# Antibody Fv design against a DUF4250 domain-containing protein

Target, a DUF4250 domain-containing protein from the Terrabacteria group: MDNNKLKTMDPFMLLSIVNMKLRDFYSNLDDYCEDIGVDKELLKERLLTVGYKYDGETNSFVSL

Starting Fv, with heavy (HC) and light (LC) chains each numbered sequentially: VH: QVQLLESGGGLVQPGGSLRLSCAASGFTFSDYDMSWVRQAPGKGLEWVSGIFPEVGVTYYADSVKGRFTISRDNSKNTLYLQMNSLRAEDTAVYYCARESYRRGTGDPGGYWGQGTLVTVSS VL: QSVLTQPPSASGTPGQRVTISCSGSSSNSGRYTFSWYQQLPGTAPKLLIYKNNNRPSGVPDRFSGSKSGTSASLAISGLQSEDEADYYCSAIDIDDTHPVFGGGTKLTVL

Structure prediction before any mutation:
């Protein structure tokens, strides 16, 4: 996973991968993005285009 | 307690089709990614396919891509594997699995059914 | 793609300590989370170790797991004849979407 894949991957596949990693391995989005080396704001923008927003209480991207 | 029970295995000729089912209980099925893992006779474990919970996104090992279709019915707590264009090398015990642990829950993951045998032979 | 390498066989006598290695590829990020499975003859795999070194409920404490870099080790102390089985490591790297399995190690208790 890198910033190029954030731009080009199917957004529902991206959603599924990110939520799986947050669920299983990371306590928050910042730690995930730092460890994987991706731009947090680019990720948030990409998933917003398909109606998903990060929710810190569930530590996941949830539908609007 | 988590339980997974596979069914639908059997003897089929090369080029044939077969549909496997996995009945799940003891957990909220719709919240979990699920997978199929197979083991050819006398061989090791090979991951075959997975399905994510959020939007039902599917993914496959290269050896089965285009021939196998994973699906789920959350209302029936059931995972499926549709196997088409079967080959001799698809002969294996097929396991239904909920593999991943859950961070912060004490749930270890690694739950497997007892498997169902698929034999592809003339 | 991750590749996990295990020795094809291992052996010990009752009461001994035996270790089984699992070596990951250095081509990934190297941040693996390892699991270990025991497969007794004619049965489904059973989870022994998850998250590198945790035992699920019901697994005896003579089974232990450890991780060093891209490699993992399963240790079995106080070896018993019923420990004769196939042992598989499984790992998921930070970049992986699903776990991969080692080729398995057949443990013989002499």
């Amino acid at each position: 996973m890198d910033n190029n894949k954030l731009k080009t991957m199917d957004p529902f596949m991206l959603l599924s991968i990110v939520n799986m990693k947050l669920r299983d391995f990371y306590s928050n989005l910042d730690d995930y993005c730092e460890d994987i080396g991706v731009d947090k704001e680019l990720l948030k923008e990409r998933l917003l285009t398909v109606g998903y927003k990060y929710d810190g209480e569930t530590n996941s991207f949830v539908s609007l | 307690q988590v339980q997974l029970l596979e069914s639908g295995g059997g003897l089929v000729q090369p080029g044939g089709s077969l549909r496997l089912s996995c009945a799940a209980s003891g957990f909220t099925f719709s919240d979990y990614d699920m997978s199929w893992v197979r083991q050819a006779p006398g061989k090791g474990l090979e991951w075959v396919s997975g399905i994510f919970p959020e939007v039902g996104v599917t993914y496959y090992a290269d050896s089965v891509k285009g021939r196998f279709t994973i699906s789920r019915d959350n209302s029936k707590n059931t995972l499926y594997l549709q196997m088409n264009s079967l080959r001799a090398e698809d002969t294996a015990v097929y396991y239904c699995a909920r593999e991943s642990y859950r961070r912060g829950t004490g749930d270890p993951g690694g739950y497997w059914g007892q498997g169902t045998l698929v034999t592809v032979s003339s | 793609q991750s590749v996990l390498t295990q020795p094809p066989s291992a052996s010990g006598t009752p009461g001994q300590r035996v270790t089984i290695s699992c070596s990951g590829s250095s081509s990934n990020s190297g941040r693996y989370t390892f699991s270990w499975y025991q497969q007794l003859p004619g049965t489904a795999p059973k989870l022994l170790i998850y998250k590198n070194n945790n035992r699920p409920s019901g697994v005896p404490d003579r089974f232990s797991g450890s991780k060093s870099g891209t490699s993992a080790s399963l240790a079995i102390s106080g070896l018993q004849s019923e420990d004769e089985a196939d042992y598989y490591c499984s790992a998921i790297d930070i970049d992986d979407t699903h776990p991969v399995f080692g080729g398995g190690t057949k443990l013989t208790v002499l």

All structures and binding outcomes here were computed, and none was measured experimentally.

## The HC loops around target Met20 to Ser27

For HC Arg102Ala with HC Arg103Glu, the computation gave weaker binding than for the starting design, which was the initial reference (the best design so far). Arg102 had rested against target Arg23 despite their like charges. Arg103 had lain along target Asp24 to Ser27, hydrogen bonding to the Tyr26 backbone. The variant could not be placed reliably, so the explanation is an inference: alanine offered little surface, and glutamate may have been repelled by target Asp24.

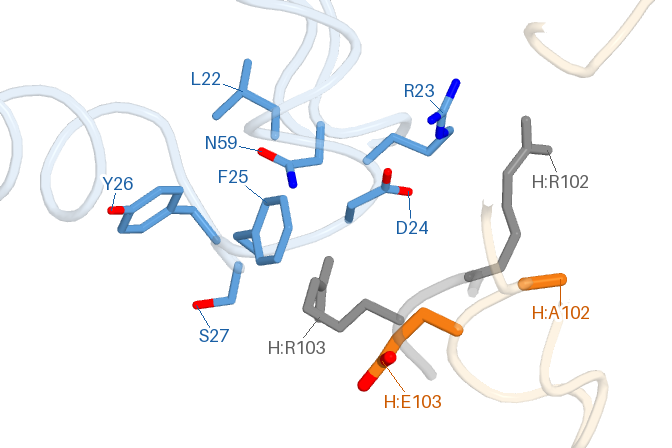
HC Arg102Ala and Arg103Glu overlaid on the earlier pose near target Arg23 to Ser27, with old side chains gray, new ones orange and target residues blue. Dashes in these pictures mark polar contacts in a single prediction; a bond that most other predictions lack is treated as absent in the text.

Next came HC Phe52Lys with HC Tyr101Phe, and predicted binding was greatly diminished. Phe52 had covered target Ser16 and Met20, while Tyr101 had touched target Phe25 and hydrogen bonded to the Asp24 backbone. Again no dependable pose emerged. Burying a charged lysine against methionine would plausibly be costly, although the pairing left the cause open.

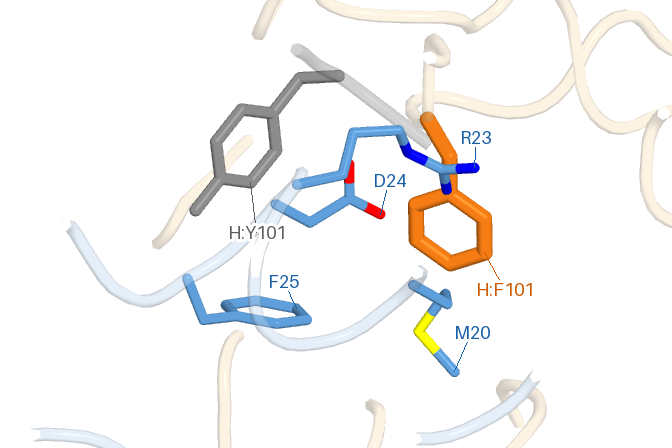
HC Tyr101Phe overlaid on the earlier pose, with target Met20, Arg23, Asp24 and Phe25.

The predicted effect of HC Tyr101Phe with LC Arg31Lys was a large improvement. Phe101 gave up the hydrogen bond but lay against target Asp24 and Phe25. Lys31 kept the salt bridge to target Asp35, trading a hydrogen bond to its backbone for close packing. A ring with no hydroxyl to satisfy may have fitted more easily beside target Phe25, though either replacement could have driven the gain. This variant became the reference, and the earlier loss now pointed toward HC Lys52.

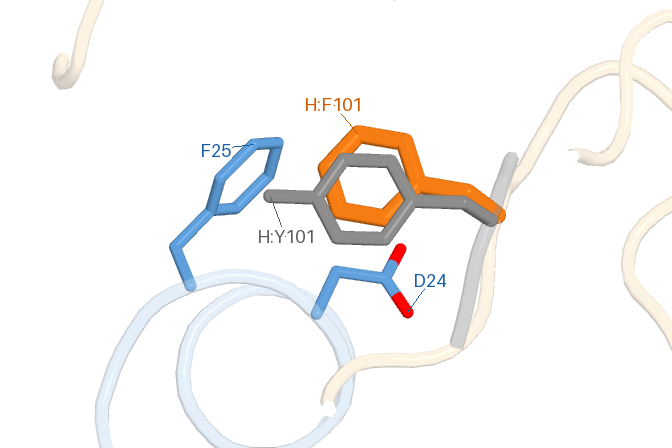
HC Tyr101Phe beside target Asp24 and Phe25.

Introduced together, HC Phe101Tyr and HC Arg103Pro severely compromised the modelled affinity. The binder shifted on the target. Tyr101 left target Asp24 and Phe25 to lean on Arg23 and hydrogen bond to its backbone, while Pro103 only grazed Arg23. HC Val55, HC Arg102 and LC Lys31 also lost packing. New contacts, including a hydrogen bond from HC Glu54 to target Ser16, apparently did not compensate.

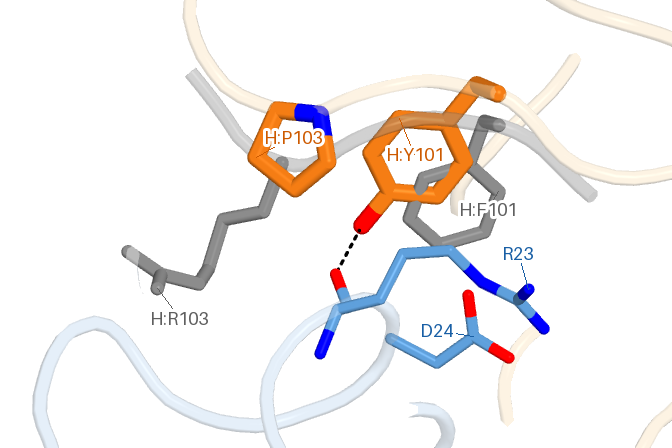
HC Phe101Tyr and Arg103Pro near target Arg23 and Asp24, with the old binder overlaid on the new pose.

## CDR-H2 and CDR-L3 along the target helices

Tighter binding was computed for HC Val55Thr with LC Thr97Ile. Val55 had touched target Phe12, whereas Thr55 met Leu15 and hydrogen bonded to Ser16. Threonine is about the size of valine, but its hydroxyl can pair with a serine. At LC 97 the contact with target Ile17 remained, now made by a more hydrophobic side chain. Both were plausible contributors, and both were carried into the new reference.

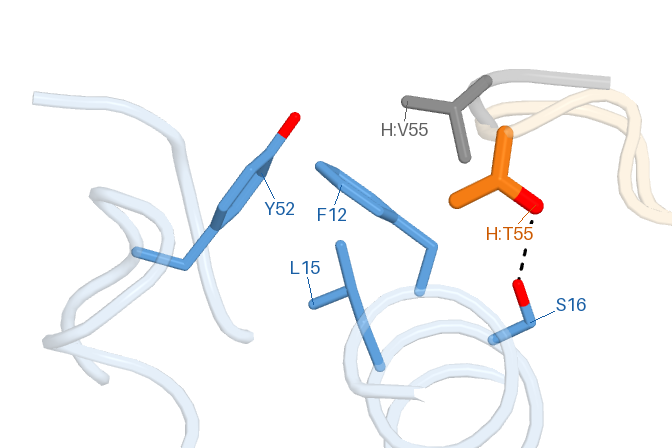
HC Val55Thr among target Phe12, Leu15 and Ser16.

HC Phe52Tyr was then examined with LC Ile97Ser, and predicted binding fell sharply. Tyr52 still met target Ser16 and Met20, and Ser97 still met target Ile17, so the contacts alone did not explain the drop. Both replacements put a hydroxyl near largely nonpolar surface, where shedding water may have been costly, and serine also supplied less bulk.

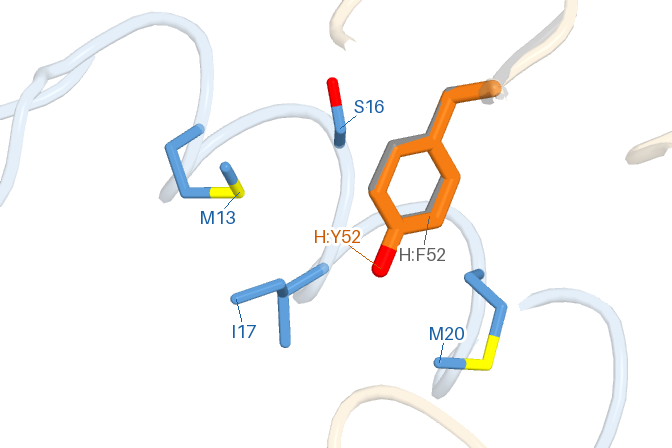
HC Phe52Tyr beside target Met13, Ser16, Ile17 and Met20.

Judged against the reference, HC Val57Glu with LC Ile94Glu reduced predicted binding. Glu57 stayed on target Phe12 and Met13 and added a hydrogen bond to Ser16, but brought its charge close to Asp10. Glu94 kept the backbone hydrogen bond to target Lys21 and the contact with Ile36, but lost Asp35. HC Phe52 gained target Met13, while HC Thr55 lost Leu15. Each glutamate probably suited its site poorly, since both sites combined hydrophobic residues with a nearby aspartate.

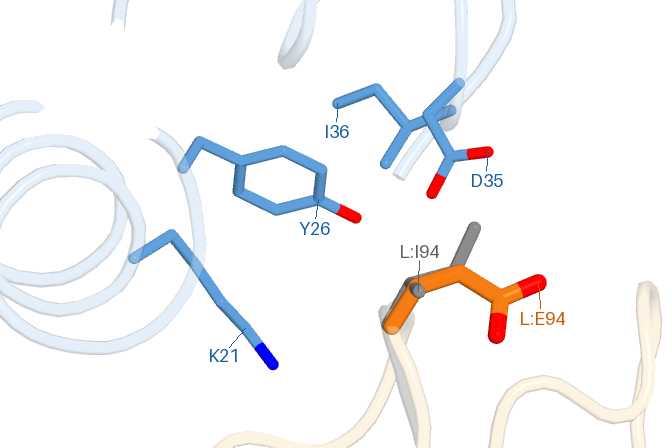
LC Ile94Glu with target Lys21, Tyr26, Asp35 and Ile36.

## The interface rim and CDR-H3

With HC Glu54Ile and HC Gly104Lys installed, modelled affinity improved. Glu54 had hydrogen bonded to target Asn19, yet neither Ile54 nor Lys104 touched the target consistently, and nor had Gly104. HC Arg103 even lost its packing against target Phe25 and Tyr26. The contacts did not account for the gain, which might have reflected loop shape or a more positive charge facing an acidic target. The variant became the reference.

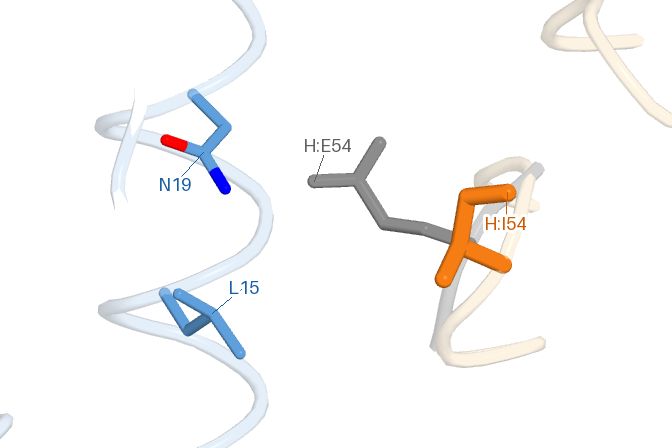
HC Glu54Ile near target Leu15 and Asn19.

On this background, the computation for HC Phe101Tyr with HC Arg103Pro gave weaker binding. Tyr101 lost target Phe25 and only brushed Asp24. Pro103 made marginal contact with target Arg23, giving up the arginine's contacts with Asp24 and Ser27 and its hydrogen bond to the Tyr26 backbone. Proline has neither the reach nor a hydrogen bond donor, and the simultaneous retreat at both positions probably loosened the loop's hold.

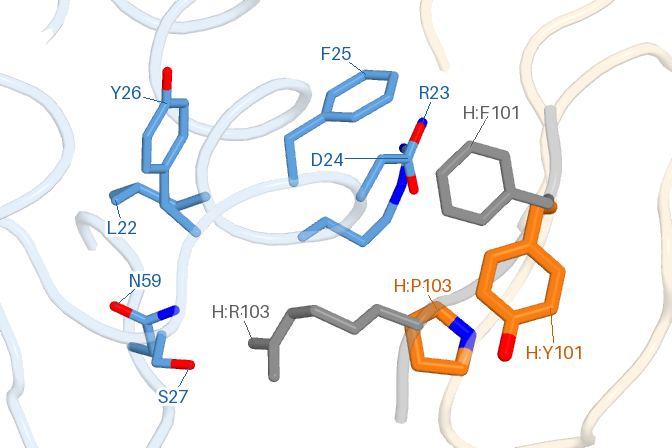
HC Phe101Tyr and Arg103Pro alongside target Arg23 to Ser27.

## The LC loops and the aromatic HC contacts

LC Ile92Val was tested with LC Ile94Pro, and predicted binding was diminished. Val92 still reached target Phe25. Pro94 preserved the backbone hydrogen bond to target Lys21 but lost the isoleucine's packing against Tyr26, Asp35 and Ile36. That loss was the likelier cause, though the shorter side chain at LC 92 could have contributed.

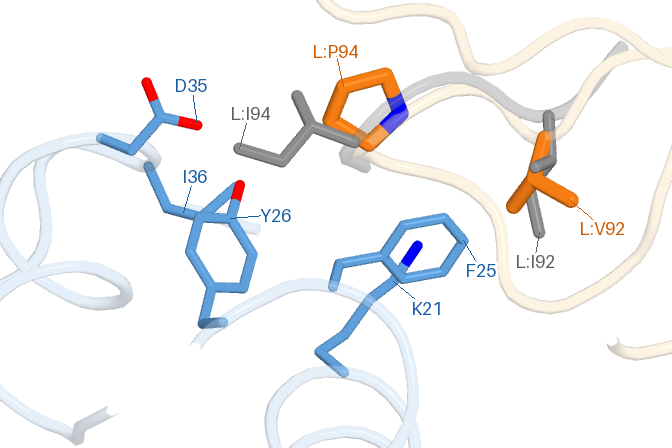
LC Ile92Val and Ile94Pro with target Lys21, Phe25, Tyr26, Asp35 and Ile36.

The predicted effect of HC Phe101Tyr with LC Asp93Phe was roughly neutral, and the reference stayed. Tyr101 again lost target Phe25 and hardly reached Asp24. Phe93 retained the hydrogen bond to target Lys21, which used the binder's backbone. LC Lys31 and Tyr32 picked up target Tyr26, and Tyr32 also met Phe25. These gains may have offset the losses, which included HC Arg102's salt bridge to target Asp24, LC Thr33's contact with Phe25 and LC Asp95's hydrogen bond to the Met1 backbone.

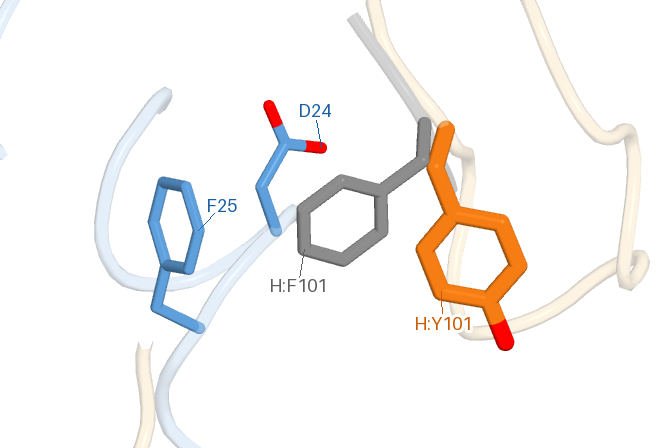
HC Phe101Tyr beside target Asp24 and Phe25.

Introducing HC Phe52Ile with HC Arg103Pro badly compromised the expected affinity. The model found no convincing arrangement of the complex. The pair removed both the flat ring over target Ser16 and Met20 and the arginine reaching Asp24, Tyr26 and Ser27. Isoleucine is hydrophobic too, so any share it had in the loss presumably came from its shape or size.

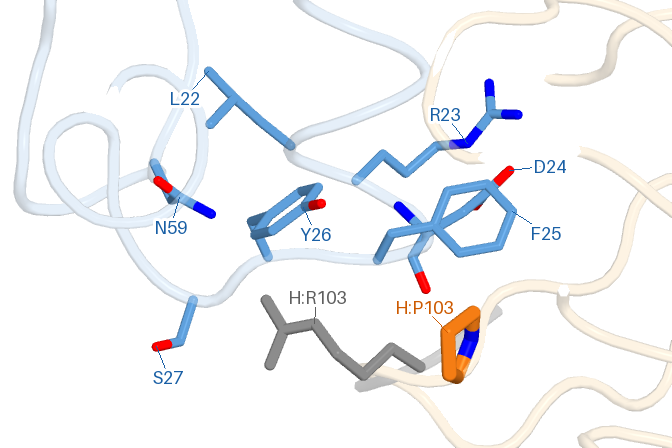
HC Arg103Pro overlaid on the earlier pose, with target Arg23 to Ser27.

Much weaker binding was computed for HC Phe101Leu with LC Asp96Asn. Leu101 kept target Asp24 but lost Phe25, while Asn96 maintained the backbone hydrogen bond to target Lys21. Losing the ring-to-ring contact may have hurt, but Tyr101 had lost it in a neutral variant. Removing a negative charge near target Lys21 could therefore have mattered as well.

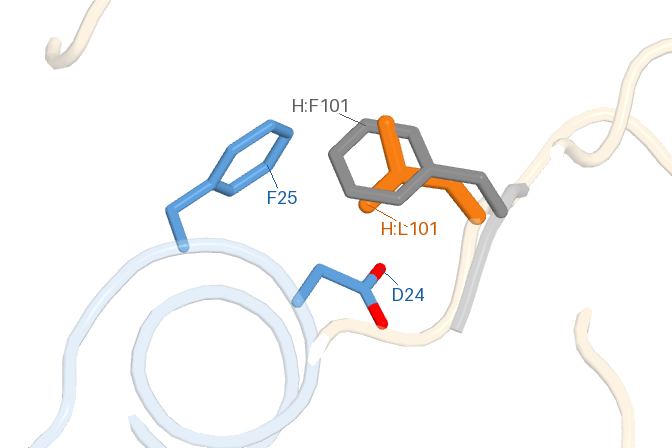
HC Phe101Leu beside target Asp24 and Phe25.

HC Arg103Pro was examined with LC Asn28Lys, and predicted binding was essentially unaffected, leaving the reference in place. Pro103 touched target Asp24 but lost Tyr26 and Ser27, and HC Phe101 lost Asp24. Whereas Asn28 had made no lasting contact, Lys28 hydrogen bonded to the backbone of target Met1 and Ile36. Either these bonds compensated, or the proline cost little and its earlier partners had caused most of those losses.

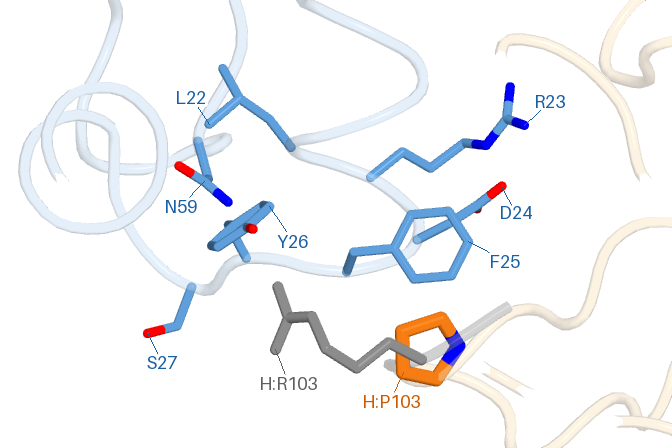
HC Arg103Pro alongside target Arg23 to Ser27.

Relative to the reference, HC Phe52Ser with LC Ile92His caused a large reduction in predicted binding. No trustworthy pose was obtained. Serine was probably too small to cover target Ser16 and Met20 as the phenylalanine had, and histidine put a polar ring where isoleucine had met target Phe25. Their shares could not be separated.

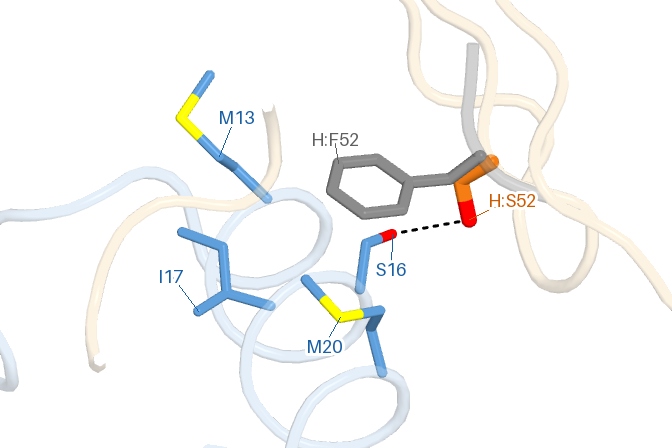
HC Phe52Ser with target Met13, Ser16, Ile17 and Met20.

## What the predictions favored

The best design overall carried HC Glu54Ile, Val55Thr, Tyr101Phe and Gly104Lys, plus LC Arg31Lys and Thr97Ile. It was predicted to bind far better than the start, with a confidently modelled interface.

Its sequence: VH: QVQLLESGGGLVQPGGSLRLSCAASGFTFSDYDMSWVRQAPGKGLEWVSGIFPITGVTYYADSVKGRFTISRDNSKNTLYLQMNSLRAEDTAVYYCARESFRRKTGDPGGYWGQGTLVTVSS VL: QSVLTQPPSASGTPGQRVTISCSGSSSNSGKYTFSWYQQLPGTAPKLLIYKNNNRPSGVPDRFSGSKSGTSASLAISGLQSEDEADYYCSAIDIDDIHPVFGGGTKLTVL

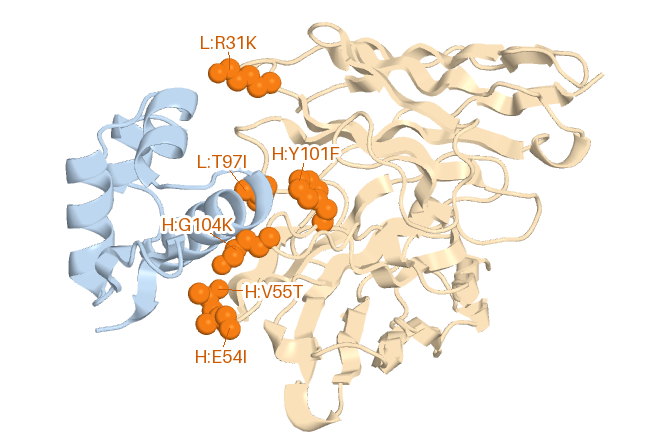
The final complex, with the target pale blue, the binder pale orange and side chains differing from the start as orange spheres.

The predictions favored hydrophobic cover for the target's helical face: HC Phe52 over Ser16 and Met20, HC Val57 on Phe12 and Met13, and LC Ile97 on Ile17, with the small polar HC Thr55 pairing with Ser16. Target Phe25 was best served by HC Phe101 and LC Ile92, with LC Thr33 alongside, while LC Ile94 supplied bulk against Tyr26, Asp35 and Ile36.

Around these sat salt bridges from HC Asp33 to target Arg23, HC Arg102 to Asp24 and LC Lys31 to Asp35. HC Arg103 reached the target Tyr26 backbone, and the backbone of LC 93, 94 and 96 held target Lys21, even through side-chain changes.

Since replacements always came in pairs, the cautions are inferences. The strongest was against replacing HC Phe52, where lysine, tyrosine, isoleucine and serine all accompanied large predicted losses. The predictions also discouraged glutamate at HC 57, HC 103 or LC 94, proline at LC 94, polar residues at LC 92 or 97, and pairing HC Leu101 with LC Asn96. HC Tyr101 and Pro103 each held level with the reference only in a variant where the LC gained contacts.